# Shaping an antibody against HpcH/HpaI aldolase

Target, HpcH/HpaI aldolase (possibly a single domain): MIGCDGKWAIHPSQIEIGNEVFAPDPEVAERAKRIVDAYAEAMDEGKGAVSVDGQMVDEATNKMAQDIVETAEAAGIL

Starting antibody Fv: VH: QVKLVESGGGVVQPGRSLRLSCEASGFEISYFDMHWVRQAPGKGLEWVAVIKYTRGWKYYADSVKGRFTISRDNSKNTVFMQMDSLRAEDTAVYYCHRFFVSSRRASDYWGQGTLVTVSS VL: DIQMTQSPSTLSASVGDRVTITCRASQFISNNLAWYQQKPGKAPKLLIYKASSLLSGVPSRFSGSGSETHFTLTISSLQPDDVATYYCQEYSGLVWTFGQGTKVEIK

In silico complex, binder last:
């Protein structure tokens, strides 16, 4: 078992309610990854604004995208 | 302008504990995965641990699992590593490391390292 | 865990020589492979990411190639400034692994 060391962390592939919508759709995960990457790139470049696919991305949207990416990574999709 | 500064290293006896700190400046750690990498004297690099950015999920090398705990305090922009049950083989320089790769670019930042020596 | 095996462990060459270092992964890692340079007493420095992408500011004599499980770092014309230890590192999953390193010397 790799990587489930947080006391409060739950590996997404281990959530048991039999709900296959629990893990993100690969396409949703891919878009979330682009958002997270664009945000990190902007931070490294000193930019104040982030745009993905022609739309502004705010911090709340980035935080939601980060949650999706982390879940997808833990599920082995990313 | 990005800077990582490790502290908390020292000489300790086997079985004791140490806590390392990595203070970041020039960026907010909440937007990046943060890593610890160590290097025993005269030896190669060994990846040790990561803390993920949002939920703070944590992953460890097998060699330290169950003994080391990575954590962070975003309000202090600081990453920590609690090292318990230290062994002689944990003797190393410990680096704080920010590694980011996208489809378009990468960035790589290391601190100067802090020496941990575990001996009697 | 993925095992990363570098060869050779030590390499001696003359200034101007072409040098090649190899790195093999025990599992498929796609192109999630980085190369680092480390000089004595200093932190490592990233040279190459995604197996073949050169980081900005790294001399063009450095190049990387390979994919899947077999990777190479090439220095097209060794310079005195290139004396260092070189590490590959995979970052394909949640837990990462460095190769054991290759020490490059000038003979």
């Amino acid at each position: 078992m790799i990587g489930c060391d947080g006391k409060w962390a739950i590996h997404p592939s281990q959530i048991e309610i039999g709900n296959e919508v629990f893990a993100p759709d690969p396409e949703v995960a891919e878009r979330a990854k682009r958002i997270v990457d664009a945000y990190a790139e902007a931070m490294d470049e000193g930019k104040g604004a982030v745009s993905v696919d022609g739309q502004m991305v705010d911090e709340a949207t980035n935080k939601m995208a980060q949650d999706i990416v982390e879940t997808a990574e833990a599920a082995g999709i990313l | 302008q990005v800077k990582l500064v490790e502290s908390g290293g020292g000489v300790v006896q086997p079985g004791r504990s140490l806590r390392l700190s990595c203070e970041a400046s020039g960026f907010e750690i909440s937007y990046f995965d943060m890593h610890w990498v160590r290097q025993a004297p005269g030896k190669g690099l060994e990846w040790v641990a990561v803390i993920k950015y949002t939920r703070g999920w944590k992953y460890y090398a097998d060699s330290v699992k169950g003994r080391f705990t990575i954590s962070r305090d975003n309000s202090k922009n600081t990453v920590f590593m609690q090292m318990d049950s230290l062994r002689a083989e944990d003797t190393a320089v410990y680096y704080c490391h920010r590694f980011f790769v996208s489809s378009r670019r990468a960035s790589d930042y290391w601190g100067q390292g802090t020496l941990v020596t575990v001996s009697s | 865990d993925i095992q990363m095996t570098q060869s050779p462990s030590t390499l001696s060459a003359s200034v101007g020589d072409r040098v090649t270092i190899t790195c093999r992964a025990s599992q498929f890692i796609s192109n999630n492979l980085a190369w680092y340079q480390q000089k004595p007493g200093k932190a490592p420095k990233l040279l190459i990411y995604k197996a073949s992408s050169l980081l900005s500011g790294v001399p063009s004599r450095f190049s990387g190639s390979g994919s899947e499980t077999h990777f190479t770092l090439t220095i097209s014309s060794l310079q005195p400034d290139d004396v260092a230890t070189y590490y590959c590192q995979e970052y394909s999953g949640l837990v990462w692994t460095f190769g054991q390193g290759t020490k490059v010397e000038i003979k």

The site is helical and acidic. The heavy-chain loop CDR-H3 faces target Asp37 to Glu45, CDR-H2 lies mainly along target Gln66 to Ala74, and CDR-H1 reaches target Tyr39, Ala40, Met43 and Glu59. Numbering is sequential along each chain.

Each variant is built on and compared with the template, the best design so far. Structures and binding changes alike come from a model's assessment of the interface, not from measurement.

## CDR-H2 and the surrounding loops

How does changing heavy-chain phenylalanine 32 to lysine, threonine 54 to histidine, lysine 58 to tryptophan and tyrosine 59 to serine affect binding? Phe32 touches target Ala40, and Thr54 bonds to target Gln66 and Glu70. The other two make little contact.

Prediction: The variant probably falls far short of the template. The model cannot place it reliably, so the cause is unclear.

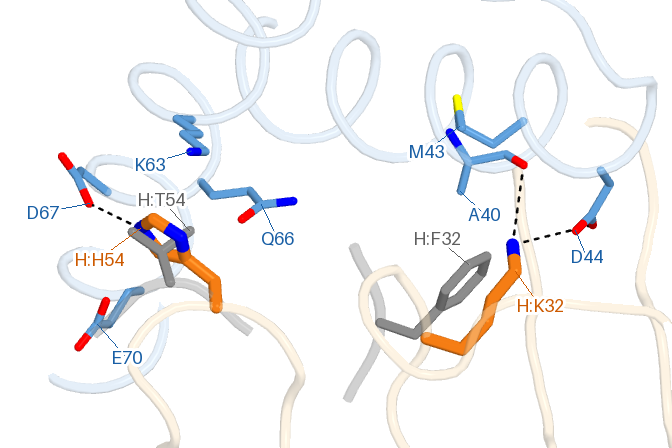
Heavy-chain threonine 54 to histidine and phenylalanine 32 to lysine, old side chains gray and new orange, with target Ala40 and Gln66 in blue. These views use one predicted model apiece and draw its polar contacts as dashes; the text counts only contacts that most of the models share.

Is binding better or worse with heavy-chain arginine 55 to methionine and arginine 105 to histidine? The arginines form salt bridges with target Asp67 and Glu45, respectively.

Prediction: Better, and this becomes the template. Met55 lies against target Asp67 and Glu70, His105 hydrogen-bonds to target Asp44, and heavy-chain Gly56 gains a backbone bond to target Glu70. Close fit may matter more here than opposite charge.

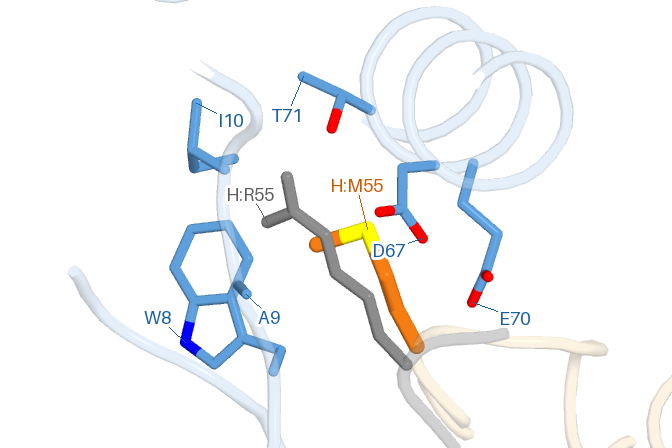
Heavy-chain arginine 55 to methionine, with target Asp67, Glu70 and Thr71.

What happens with heavy-chain threonine 54 to glutamate, tyrosine 59 to asparagine and arginine 104 to histidine? Thr54 now bonds to target Asp67 and Glu70, Tyr59 grazes target Ala74, and Arg104 pairs with target Glu41.

Prediction: Modelled binding erodes sharply, and the template stays. No dependable arrangement emerges, though adding an acid and removing a positive charge plausibly suits this acidic surface poorly.

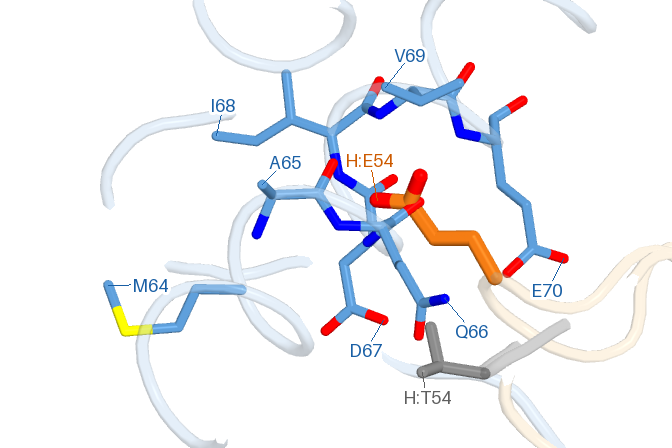
Heavy-chain threonine 54 to glutamate, overlaid on the template's pose, with target Gln66, Asp67 and Glu70.

How does a variant fare with heavy-chain tyrosine 31 to methionine and tyrosine 53 to isoleucine, plus light-chain leucine 94 to serine? Tyr31 bonds to target Glu59, Tyr53 covers target Val36, Gln66, Val69 and Glu70, and Leu94 touches target Glu73.

Prediction: It probably underperforms the template by a wide margin and is dropped. Its placement is uncertain, but losing two contacting rings may be costly.

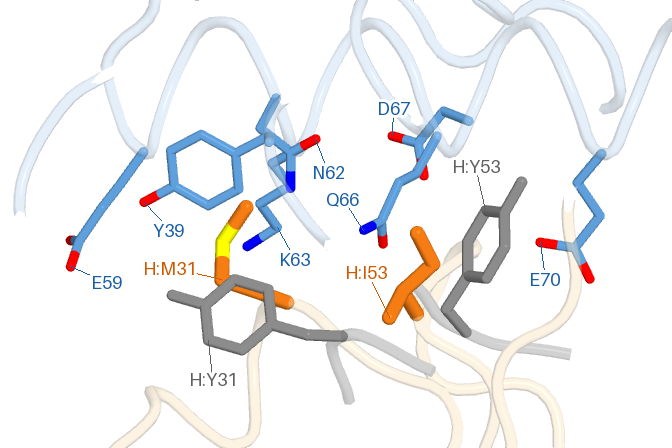
Heavy-chain tyrosine 31 to methionine and tyrosine 53 to isoleucine, with target Tyr39, Glu59 and Gln66.

Does binding rise or fall with heavy-chain tyrosine 53 to arginine, tyrosine 59 to valine and arginine 98 to lysine, plus light-chain leucine 94 to methionine? Arg98 pairs with target Asp44, and the others sit as just described.

Prediction: Expected binding falls, so the template holds. Lys98 keeps the salt bridge, but Arg53 loses target Val69 and Glu70, Met94 only brushes target Glu73, and Val59 has no stable contact. Thinner packing may explain the decline.

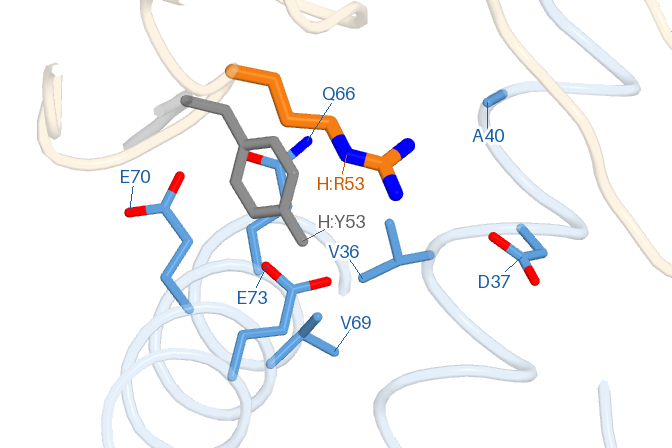
Heavy-chain tyrosine 53 to arginine, with target Val36, Gln66, Val69 and Glu70.

What follows from heavy-chain aspartate 33 to alanine, threonine 54 to histidine and tryptophan 57 to arginine? Asp33 has no lasting contact, Thr54 rests on target Lys63 and Gln66, and Trp57 covers target Glu70, Thr71 and Ala74.

Prediction: Modelled binding gets a large boost, and all three replacements enter the template. His54 adds packing against target Asp67 and a backbone bond to Gln66. Arg57 retains target Glu70 and Ala74, while Ala33 stays out of contact. A more positive binder probably suits the acidic site. His54 also appeared in an earlier losing variant, so it guarantees nothing alone.

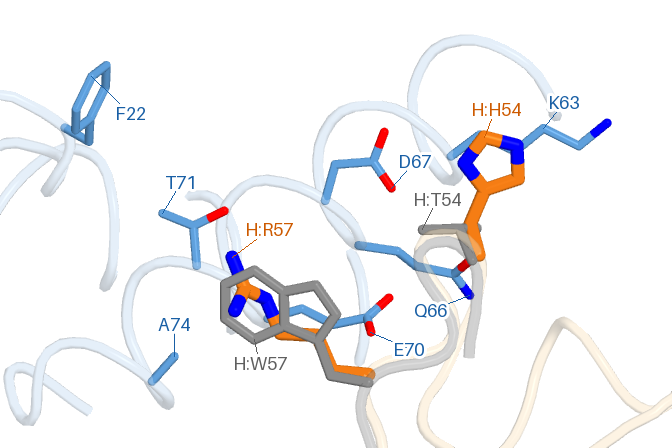
Heavy-chain tryptophan 57 to arginine and threonine 54 to histidine, with target Gln66, Asp67, Glu70 and Ala74.

## Across the acidic helices

How does changing heavy-chain histidine 54 to asparagine, methionine 55 to phenylalanine and phenylalanine 100 to glutamine affect binding? His54 and Met55 engage target Asp67 and Glu70, while Phe100 spans target Asp37, Ala40 and Glu41.

Prediction: The variant probably trails the template badly and is set aside. Phe55 still packs, but Asn54 makes only hydrogen bonds, and Gln100 bonds to target Asp37 while losing Glu41. Polar bonds may not repay the lost ring at heavy-chain position 100.

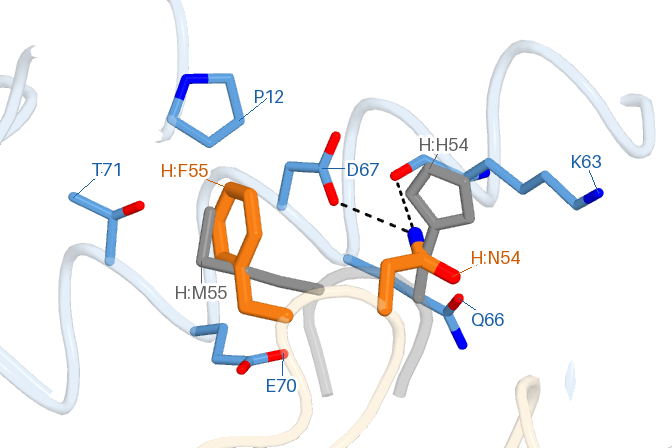
Heavy-chain histidine 54 to asparagine and methionine 55 to phenylalanine, with target Lys63, Asp67 and Glu70.

Is binding better or worse with heavy-chain tyrosine 53 to phenylalanine, tyrosine 59 to serine and histidine 105 to tyrosine? Tyr53 touches target Val36, Gln66 and Glu70, Tyr59 skims target Ala74, and His105 bonds to target Asp44.

Prediction: Much worse, leaving the template unchanged. Tyr105 keeps that bond, but the antibody shifts, Phe53 leaves target Val36, and heavy-chain Phe100 and Ser102 lose target Glu41. The missing hydroxyl or the bulkier Tyr105 could be responsible.

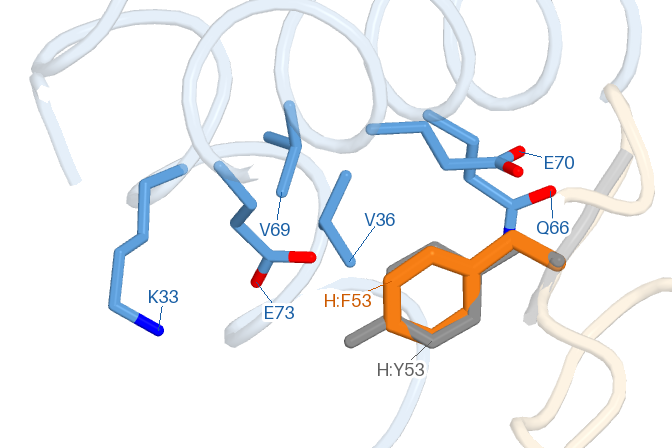
Heavy-chain tyrosine 53 to phenylalanine, with target Val36, Gln66 and Glu70.

What happens with heavy-chain serine 30 to tyrosine, tyrosine 31 to phenylalanine and serine 102 to valine? Ser30 grazes target Gln66, while Tyr31 and Ser102 hydrogen-bond to target Glu59 and Glu41, respectively.

Prediction: Computed binding drops steeply, and the template stands. The new contacts are too uncertain to read, but Phe31 and Val102 lack hydroxyls that may help hold those glutamates.

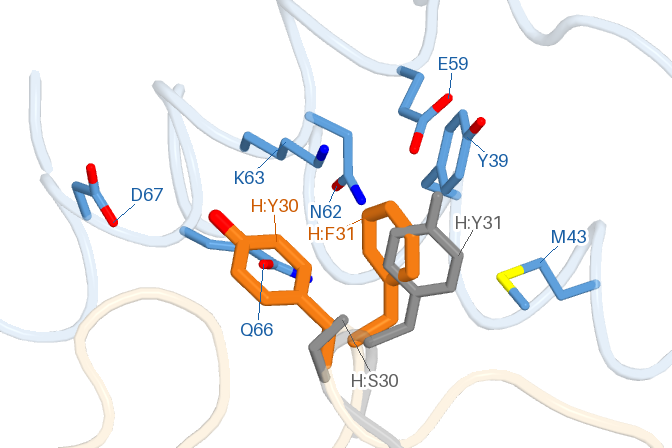
Heavy-chain tyrosine 31 to phenylalanine and serine 30 to tyrosine, overlaid on the template's pose, with target Glu59 and Gln66.

How does a variant fare with heavy-chain tyrosine 31 to threonine, histidine 54 to tryptophan and serine 102 to asparagine? These residues hydrogen-bond to target Glu59, Asp67 and Glu41, respectively.

Prediction: It probably lags far behind the template and is discarded. Asn102 keeps its bond, but Thr31 misses target Met43 and Glu59, and Trp54 loses target Asp67. Threonine seems too short to stand in for tyrosine.

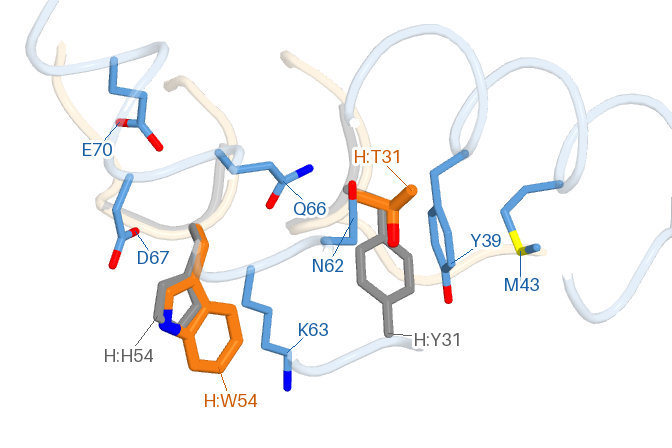
Heavy-chain histidine 54 to tryptophan and tyrosine 31 to threonine, with target Tyr39, Met43 and Asp67.

Does binding rise or fall with heavy-chain histidine 54 to glycine and histidine 105 to arginine? His54 lies against target Lys63, Gln66 and Asp67, and His105 against target Glu41 and Asp44.

Prediction: Neither; modelled binding looks about equal, and the template is kept. Gly54 preserves backbone bonds to target Gln66 and Glu70, and Arg105 regains the salt bridge to target Glu45. The backbone may do much of the work at heavy-chain position 54, or the arginine may offset a loss.

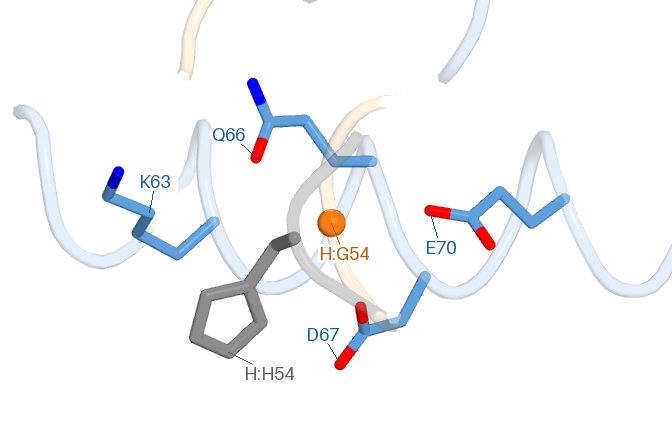
Heavy-chain histidine 54 to glycine, with target Lys63, Gln66, Asp67 and Glu70.

## Around target Glu41 and Gln66

What follows from heavy-chain serine 30 to glutamine, arginine 98 to lysine and serine 102 to threonine, plus light-chain leucine 55 to methionine? Ser30 brushes target Gln66, Arg98 pairs with target Asp44, Ser102 bonds to target Glu41, and Leu55 has no regular contact.

Prediction: Expected binding improves, making this the template. Gln30 gains a backbone bond to target Gln66, Lys98 and Thr102 preserve the old contacts, and light-chain Met55 remains unengaged. Target Glu45 gains a bond to heavy-chain His105 but loses one to Arg104. Small adjustments around intact polar contacts may add up.

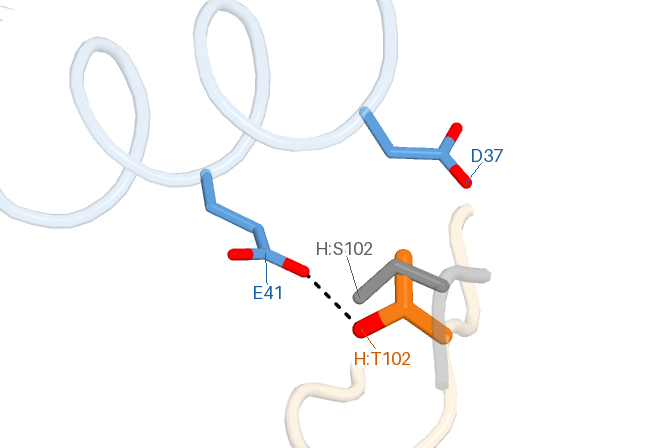
Heavy-chain serine 102 to threonine, with target Asp37 and Glu41.

How is binding affected by heavy-chain tyrosine 53 to proline, phenylalanine 100 to leucine and serine 107 to glycine, plus light-chain leucine 94 to isoleucine? Their respective target partners include Val36, Asp37, Asp44 and Glu73.

Prediction: The variant probably does far worse than the template, which stays. Ile94 adds target Ala74, but Pro53 touches only target Gln66, Leu100 leaves target Asp37 and Glu41, and Gly107 loses its hydrogen bond. Proline may also distort CDR-H2, since neighbouring His54 loses bonds.

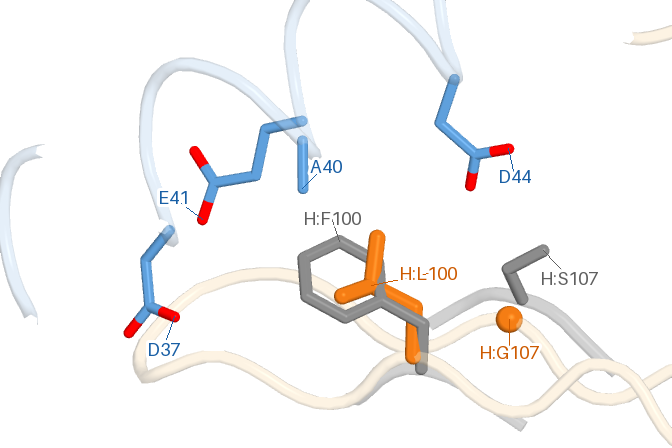
Heavy-chain phenylalanine 100 to leucine and serine 107 to glycine, with target Asp37, Ala40, Glu41 and Asp44.

Is binding better or worse with heavy-chain tyrosine 53 to histidine and methionine 55 to asparagine? Both rest on target Glu70, and Met55 also covers target Asp67.

Prediction: Far worse, so neither is kept. Asn55 hydrogen-bonds to target Asp67, but neither replacement packs against Glu70, and heavy-chain His54 loses bonds to target Gln66 and Asp67. Smaller polar side chains apparently support this loop poorly at these positions.

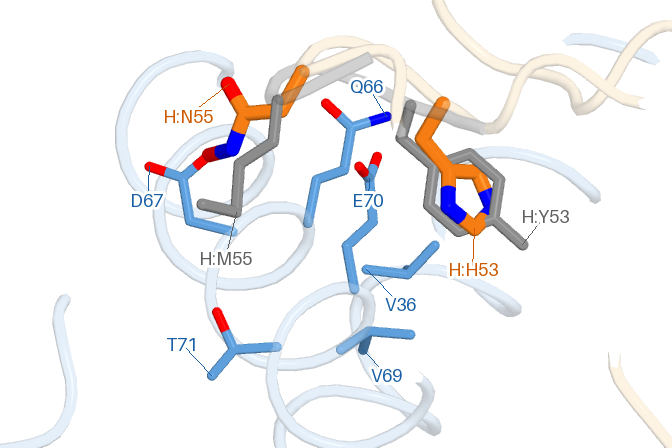
Heavy-chain tyrosine 53 to histidine and methionine 55 to asparagine, with target Val36, Asp67 and Glu70.

What happens with heavy-chain tyrosine 53 to methionine and threonine 102 to isoleucine? Tyr53 covers target Val36, Gln66 and Glu70, and Thr102 hydrogen-bonds to target Glu41.

Prediction: Computed binding weakens greatly, and the template remains. Met53 keeps those contacts and adds target Val69, but Ile102 cannot form the hydrogen bond, and heavy-chain Glu28 approaches target Glu59. The lost bond and charge repulsion may both contribute.

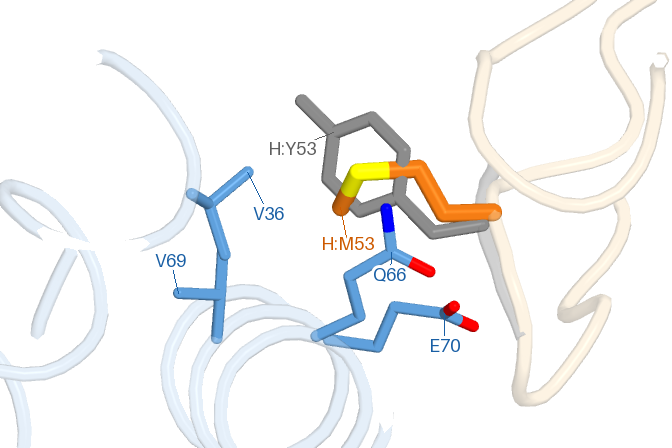
Heavy-chain tyrosine 53 to methionine, with target Val36, Gln66, Val69 and Glu70.

## The whole interface

The best design carries heavy-chain Gln30, Ala33, His54, Met55, Arg57, Lys98, Thr102 and His105, plus light-chain Met55. Its interface is confidently modelled, and it is predicted to bind far better than the starting antibody.

Final design: VH: QVKLVESGGGVVQPGRSLRLSCEASGFEIQYFAMHWVRQAPGKGLEWVAVIKYHMGRKYYADSVKGRFTISRDNSKNTVFMQMDSLRAEDTAVYYCHKFFVTSRHASDYWGQGTLVTVSS VL: DIQMTQSPSTLSASVGDRVTITCRASQFISNNLAWYQQKPGKAPKLLIYKASSLMSGVPSRFSGSGSETHFTLTISSLQPDDVATYYCQEYSGLVWTFGQGTKVEIK

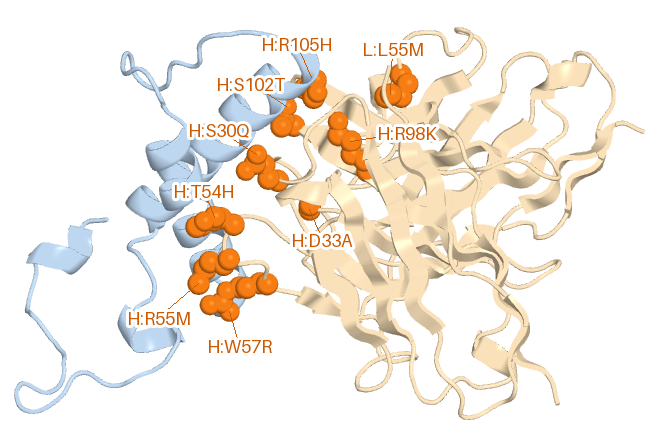
The final complex, target pale blue and antibody pale orange, with side chains that differ from the start as orange spheres.

Replacements always came in groups, so preferences at single positions are inferences. The predictions favor heavy-chain aromatic rings: Tyr31 against target Met43 and Glu59, Tyr53 against target Val36, Gln66 and Glu70, and Phe32 and Phe100 around target Ala40. In CDR-H2, they favor backbone bonds to target Glu70 and flexible, nonpolar Met55, with histidine or possibly glycine at position 54.

Facing target Glu41, Asp44 and Glu45, they favor small hydroxyl-bearing side chains at heavy-chain 102 and 107, positive charges at 98 and 104, and histidine or arginine at 105. They disfavor adding acid near this site, shrinking the aromatic anchors, or removing hydroxyls that bond to the target's carboxylates.